Researcher: The target is a fungal acyl carrier protein: MFRLALRAAPRYVRPVAVPRAMAVRAYSAASLTKEDVTSRVLDVLKSFEKVDASKLAPTSEFTADLGLDSLDAVEVVMAIEEEFAIEIPDAEADAIDSVDKAIEYVIKTPEAH

The starting minibinder is: SIRDILRKFKAFRAYLSNPDAEPTFEDVMDDLRFLMKELIDELERNGISNDIVIRIYEEARRRGREENLREVVKEAMREAQKYAIDKLLQ

The predicted pose of the binder on its target:
């Protein structure tokens, strides 16, 4: 497709840095166990207001079981990245739609801590 | 990418939720405008209509003068983010 822009409206943008609210967690040399990863992923999910902890299980699907909308699901994956200090490529992040898939990704990611 | 943009939105939302932060109306609207422009550029790069993002920004600016600025802006951010996610990732 040619680069014919669909939007030509002027933008009144002043360059400002977006504030960063969170400090980067220091890397730990300790190895991750599946139990530790499972517990931490579940704790991330519990931090979301919409998530009913009584419905939360390792097999829970973000949308179908936990009722998360499309933005919530993306934010869950981003919160997991922050918790384990990793960056998940977009293609991999799109496939993470359940708690157990998040756990599996973290476990197989060497830099996770 | 869209996720990089969304990370910036998350950081700004956290900033706006901090009661110790004391930004002016214009500081908040300038930061919002920057973030909305990033969404607009990404939508445009993918051939997707972005007029709704512009309207969301303009409505937030109008409402923010008379209502709770932080809540108006957080609402606008969520609305724009959801539109972009639904168009780009779904």

Modeller: Every structure and change in binding here is computed rather than measured.

Researcher: What does arginine in place of the binder's Lys10, in helix 1, do?

Modeller: Predicted affinity increases greatly, and this becomes the parent sequence. Lysine forms a salt bridge with target Glu82. In a shifted pose, arginine keeps it, adds one to Glu75 and packs against Met78 and Ala79. Its broad, charged tip probably suits this acidic helix.

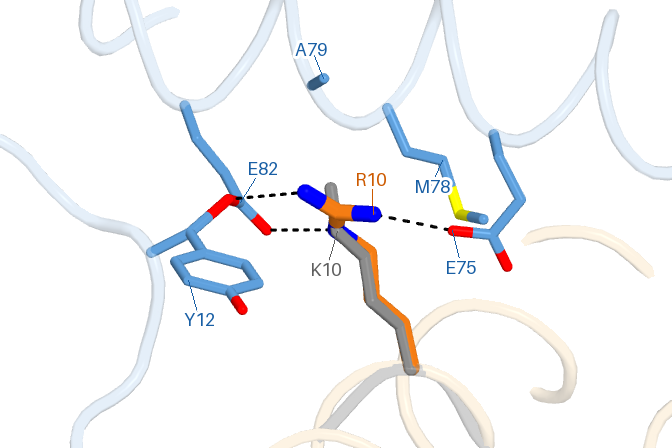
Arginine (orange) in place of Lys10 (gray), with target Glu75, Met78 and Glu82 (blue). Only one of the repeated predictions is pictured each time, with dashes for its possible hydrogen bonds; a bond that most other predictions lack is treated as absent in the text.

Researcher: How about tryptophan in place of Arg7, valine in place of Asp30 and aspartate in place of Arg78?

Modeller: This variant is expected to be a much weaker binder. It has no reliable pose, but removing Arg7's salt bridge to target Glu81 is one plausible cost.

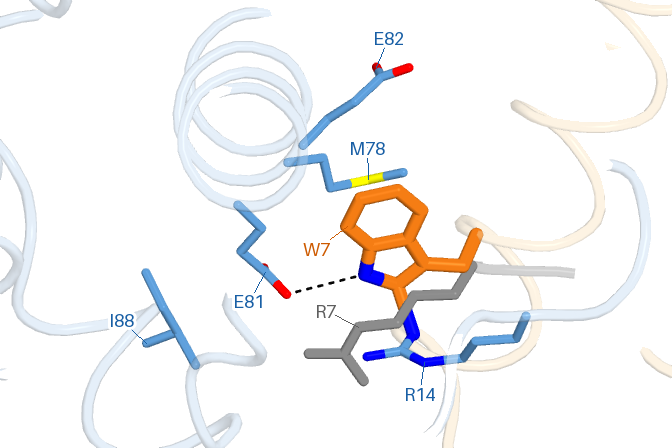
Tryptophan in place of Arg7, with target Met78 and Glu81.

Researcher: And phenylalanine in place of Tyr15, in helix 1?

Modeller: Predicted affinity is essentially unchanged, so the parent sequence stays. Tyrosine has no consistent partner, while phenylalanine rests against target Tyr12 without evident benefit.

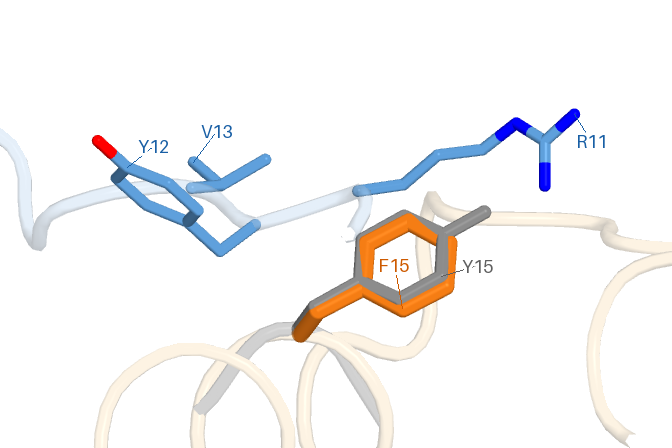
Phenylalanine in place of Tyr15, with target Tyr12.

Researcher: Methionine in place of Arg10, with glycine in place of both Arg13 and Gln81?

Modeller: The modelled interface deteriorates sharply. Methionine still lies against target Met78, but the salt bridges to Glu75 and Glu82 vanish, and binder position 81 nearly loses target Leu71. Glycine may also destabilize the helices.

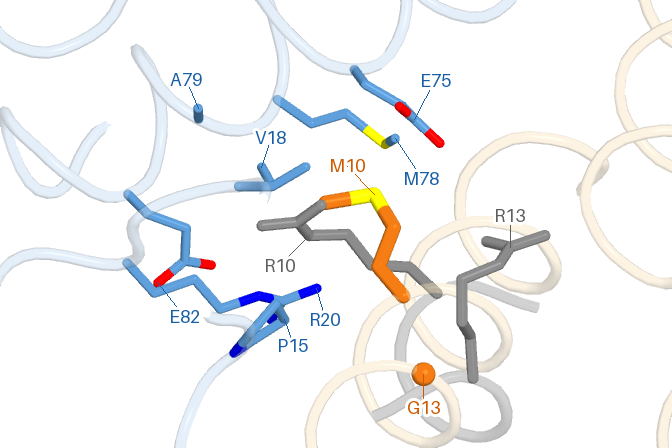
Methionine in place of Arg10 and glycine in place of Arg13, with target Glu75, Met78 and Glu82.

Researcher: What about glutamate in place of Arg78, in helix 4?

Modeller: Predicted affinity decreases steeply. The pose moves, and arginine's packing against target Leu71 is mostly lost. That leucine lies between target Asp69 and Asp72, which probably repel another negative charge.

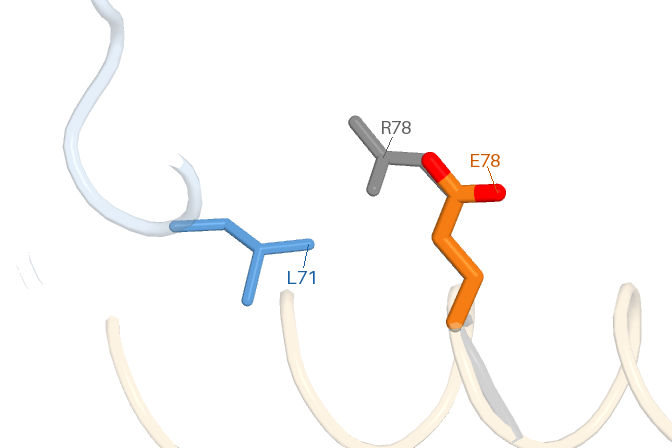
Glutamate in place of Arg78, with target Leu71.

Researcher: Glutamate in place of Arg10, histidine in place of Asn18 and arginine in place of Phe34?

Modeller: A far weaker binder is expected, with no dependable placement on the target. Charge reversal beside target Glu75 and Glu82 is a likely cause, though losing the binder's Phe34, which contacts target Phe2 and Leu4, could contribute.

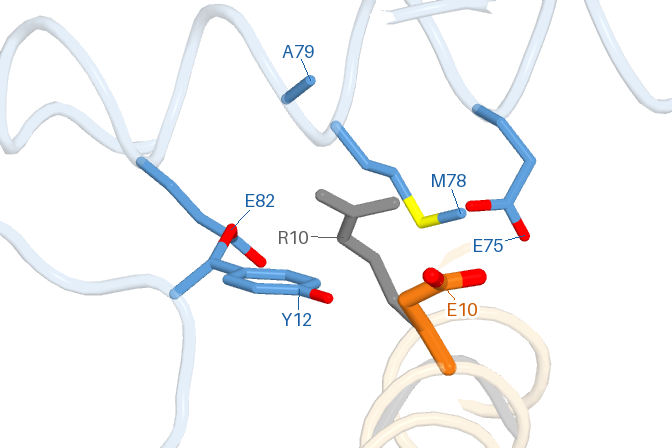
Glutamate in place of Arg10, with target Glu75 and Glu82.

Researcher: Leucine in place of Lys8, with tyrosine in place of both Phe34 and Leu35?

Modeller: The modelled interface deteriorates badly. The original residues, in helices 1 and 2, all pack against target Leu4, and none of their replacements holds a stable contact. The larger, more polar tyrosines may fit poorly, but no swap is isolated.

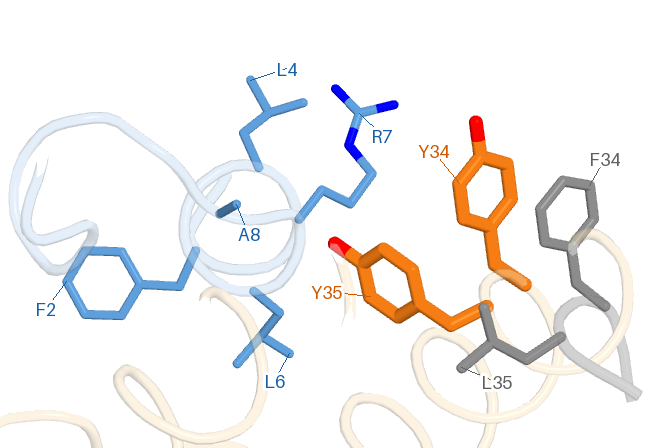
Tyrosine in place of Phe34 and Leu35, with target Phe2 and Leu4.

Researcher: What happens with asparagine in place of Arg7?

Modeller: Predicted affinity decreases greatly, and the pose becomes uncertain. Arginine reaches from helix 1 across target Met78 to pair with Glu81. Short, neutral asparagine presumably cannot replace that reach and charge.

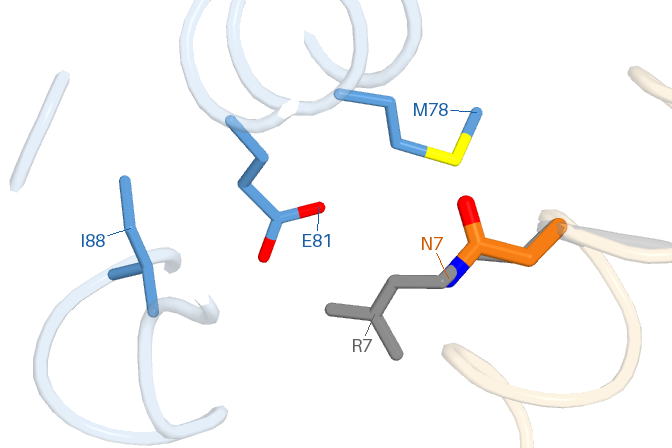
Asparagine in place of Arg7, with target Met78 and Glu81.

Researcher: And leucine in place of Phe34?

Modeller: Predicted affinity holds about level, and the swap is not kept. Packing against target Phe2 and Leu4 gives way to a glancing contact with target Arg3, so the ring seems dispensable.

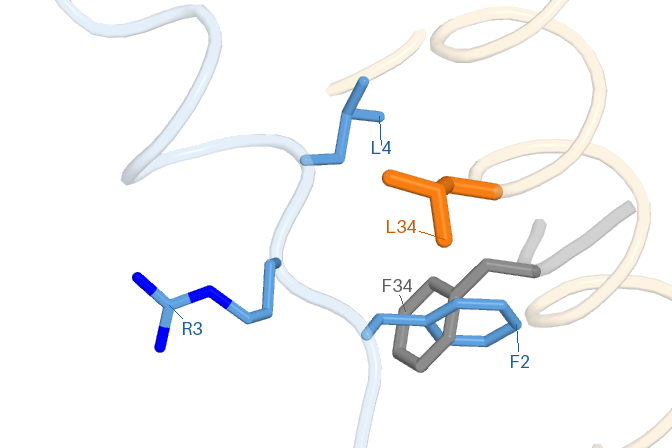
Leucine in place of Phe34, with target Phe2, Arg3 and Leu4.

Researcher: Proline in place of Ala11 and tryptophan in place of Asp31?

Modeller: This variant is expected to be a weaker binder. Asp31's salt bridge to target Arg3 disappears, and tryptophan only grazes target Pro10. Proline may distort helix 1, where the binder's Arg10 loses target Glu75 and Ala79.

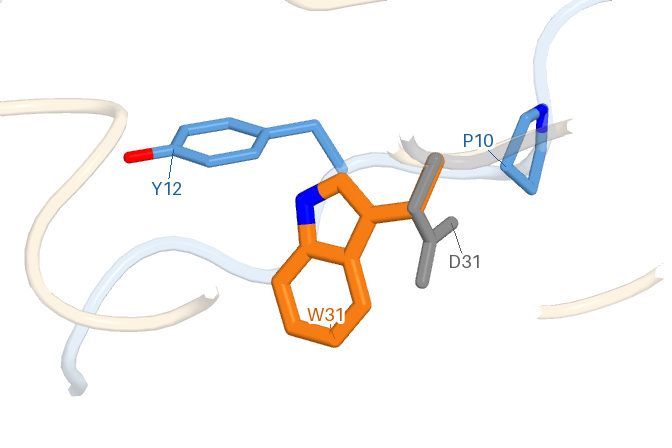
Tryptophan in place of Asp31, with target Pro10 and Tyr12.

Researcher: Aspartate in place of Arg13, asparagine in place of Glu66 and valine in place of Ile85?

Modeller: The modelled interface improves, making this the parent sequence. Valine covers target Ser70, Leu71 and Val74 as isoleucine does, and binder position 66 has no regular partner either way. As the pose shifts, target Glu75 trades the binder's Arg10 and Arg13 for Arg78, and binder Lys82 meets target Leu71. These contacts do not reveal which swap helps.

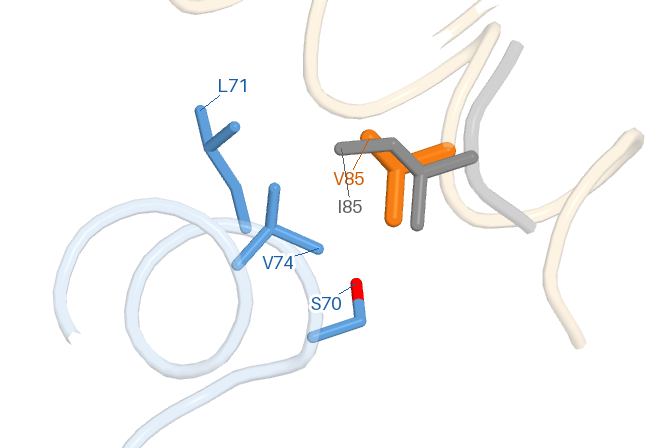
Valine in place of Ile85, with target Ser70, Leu71 and Val74.

Researcher: What about tyrosine in place of Asp31, in helix 2?

Modeller: Expected binding is much the same, and the parent sequence stands. Although the pose moves, neither residue engages the target consistently in this background.

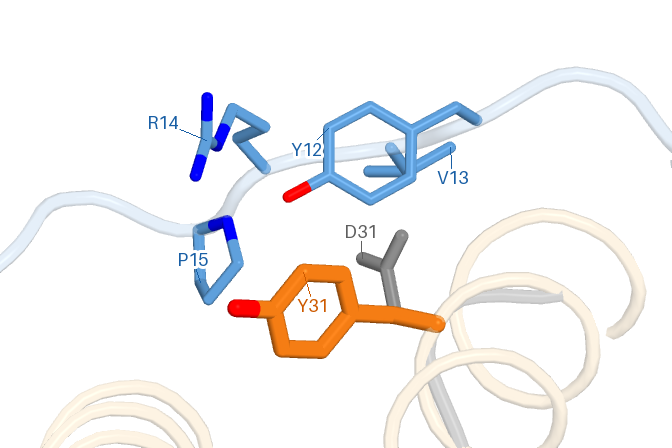
Tyrosine in place of Asp31, with target Tyr12 and Arg14.

Researcher: Arginine in place of Asp13 and asparagine in place of Lys37?

Modeller: Predicted affinity increases, and both swaps enter the parent sequence. Neither old residue has a lasting target contact. The restored Arg13 pairs with target Glu75, as Arg10 does again, while Arg78 lets go of it. Asn37, in helix 2, hydrogen-bonds to the backbone of target Leu4 and Ala5, a good role for an amide. Either swap could explain the gain.

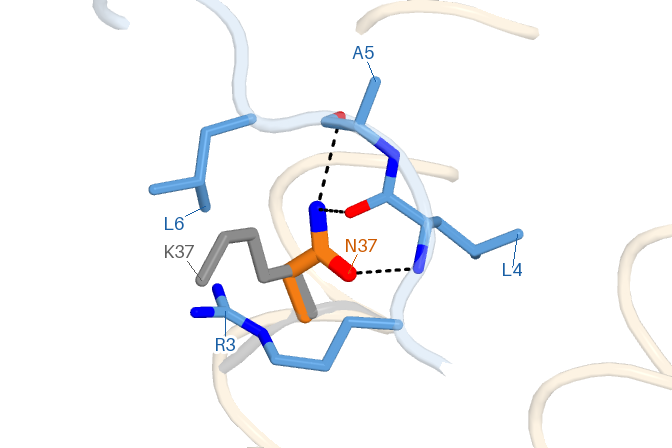
Asparagine in place of Lys37, with target Leu4 and Ala5.

Researcher: And alanine in place of Phe34?

Modeller: Predicted affinity hardly moves, so phenylalanine stays. Both residues sit against target Pro10, again suggesting that a ring is unnecessary here.

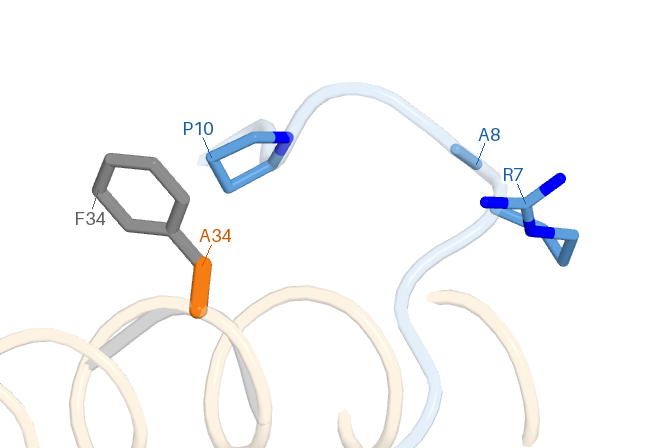
Alanine in place of Phe34, with target Pro10.

Researcher: Tryptophan in place of Glu44, in helix 2?

Modeller: The modelled interface is about as good as before, and glutamate is retained. Either side chain leans on target Met1, where a probably flexible chain end may offer little to a larger group.

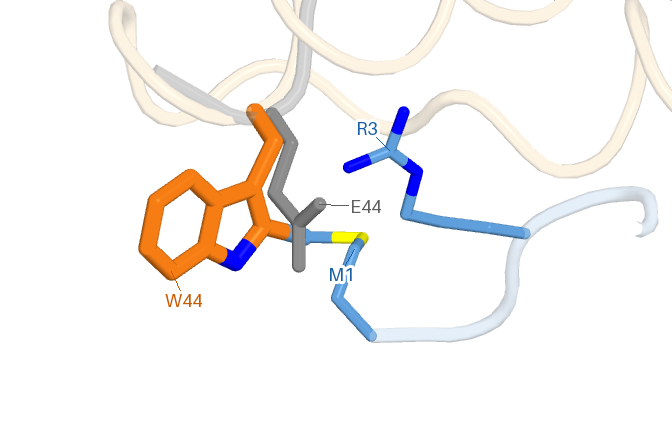
Tryptophan in place of Glu44, with target Met1 and Arg3.

Researcher: Glycine in place of Arg33, lysine in place of Arg78 and isoleucine in place of Val85?

Modeller: Predicted affinity decreases. Glycine gives up the hydrogen bond to target Ala5's backbone and most packing against Leu4. Lysine still meets target Leu71 but lacks arginine's salt bridges to Asp69 and Asp72, so charge alone may not suffice. Isoleucine keeps valine's contacts.

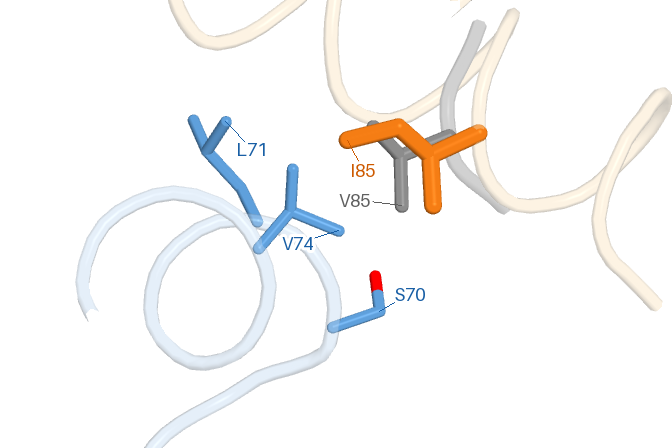
Isoleucine in place of Val85, with target Ser70, Leu71 and Val74.

Researcher: Leucine in place of both Arg33 and Lys82, with threonine in place of Asp86?

Modeller: A weaker binder is expected. The leucines preserve packing against target Leu4 and Leu71, but contact with Asp69 goes, as do hydrogen bonds to Ala5's backbone and Ser70. Those polar losses may together explain the decline.

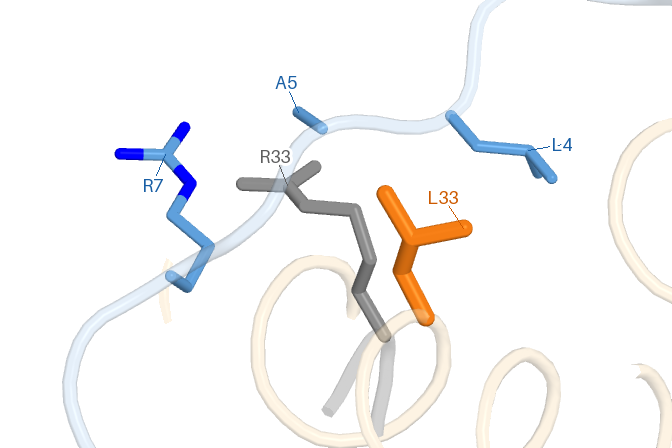
Leucine in place of Arg33, with target Leu4 and Ala5.

Researcher: Which variant ranks highest overall?

Modeller: The one with arginine in place of Lys10, asparagine in place of both Lys37 and Glu66, and valine in place of Ile85. It is expected to be a much stronger binder than the start: SIRDILRKFRAFRAYLSNPDAEPTFEDVMDDLRFLMNELIDELERNGISNDIVIRIYEEARRRGRNENLREVVKEAMREAQKYAVDKLLQ

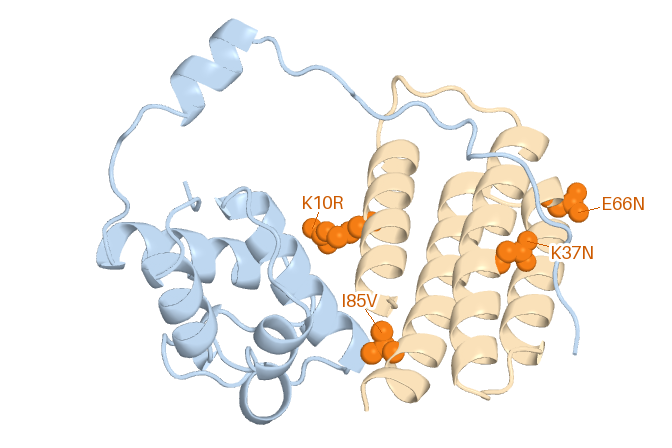
The final complex, with the target pale blue, the binder pale orange and side chains that differ from the start as orange spheres.

Researcher: What does this target want from a binder?

Modeller: The predictions favor arginines facing its acidic surface, most clearly at binder position 7, for target Glu81, and position 10, for Glu75 and Glu82, both also packing against target Met78. Binder Arg78 suits target Asp69, Leu71 and Asp72, while a branched hydrophobic residue at position 85 covers target Leu71 and Val74. Support for the binder's Arg13, and for hydrogen bonds from Arg33, Asn37 and Asp86, comes only from combined swaps.

Binder positions 15, 34 and 44 tolerate the single swaps tried. The predictions disfavor a neutral residue at 7 or an acid at 78 and, less conclusively, losing the positive charge at 10, tyrosines at 34 and 35, and glycine or proline within the helices.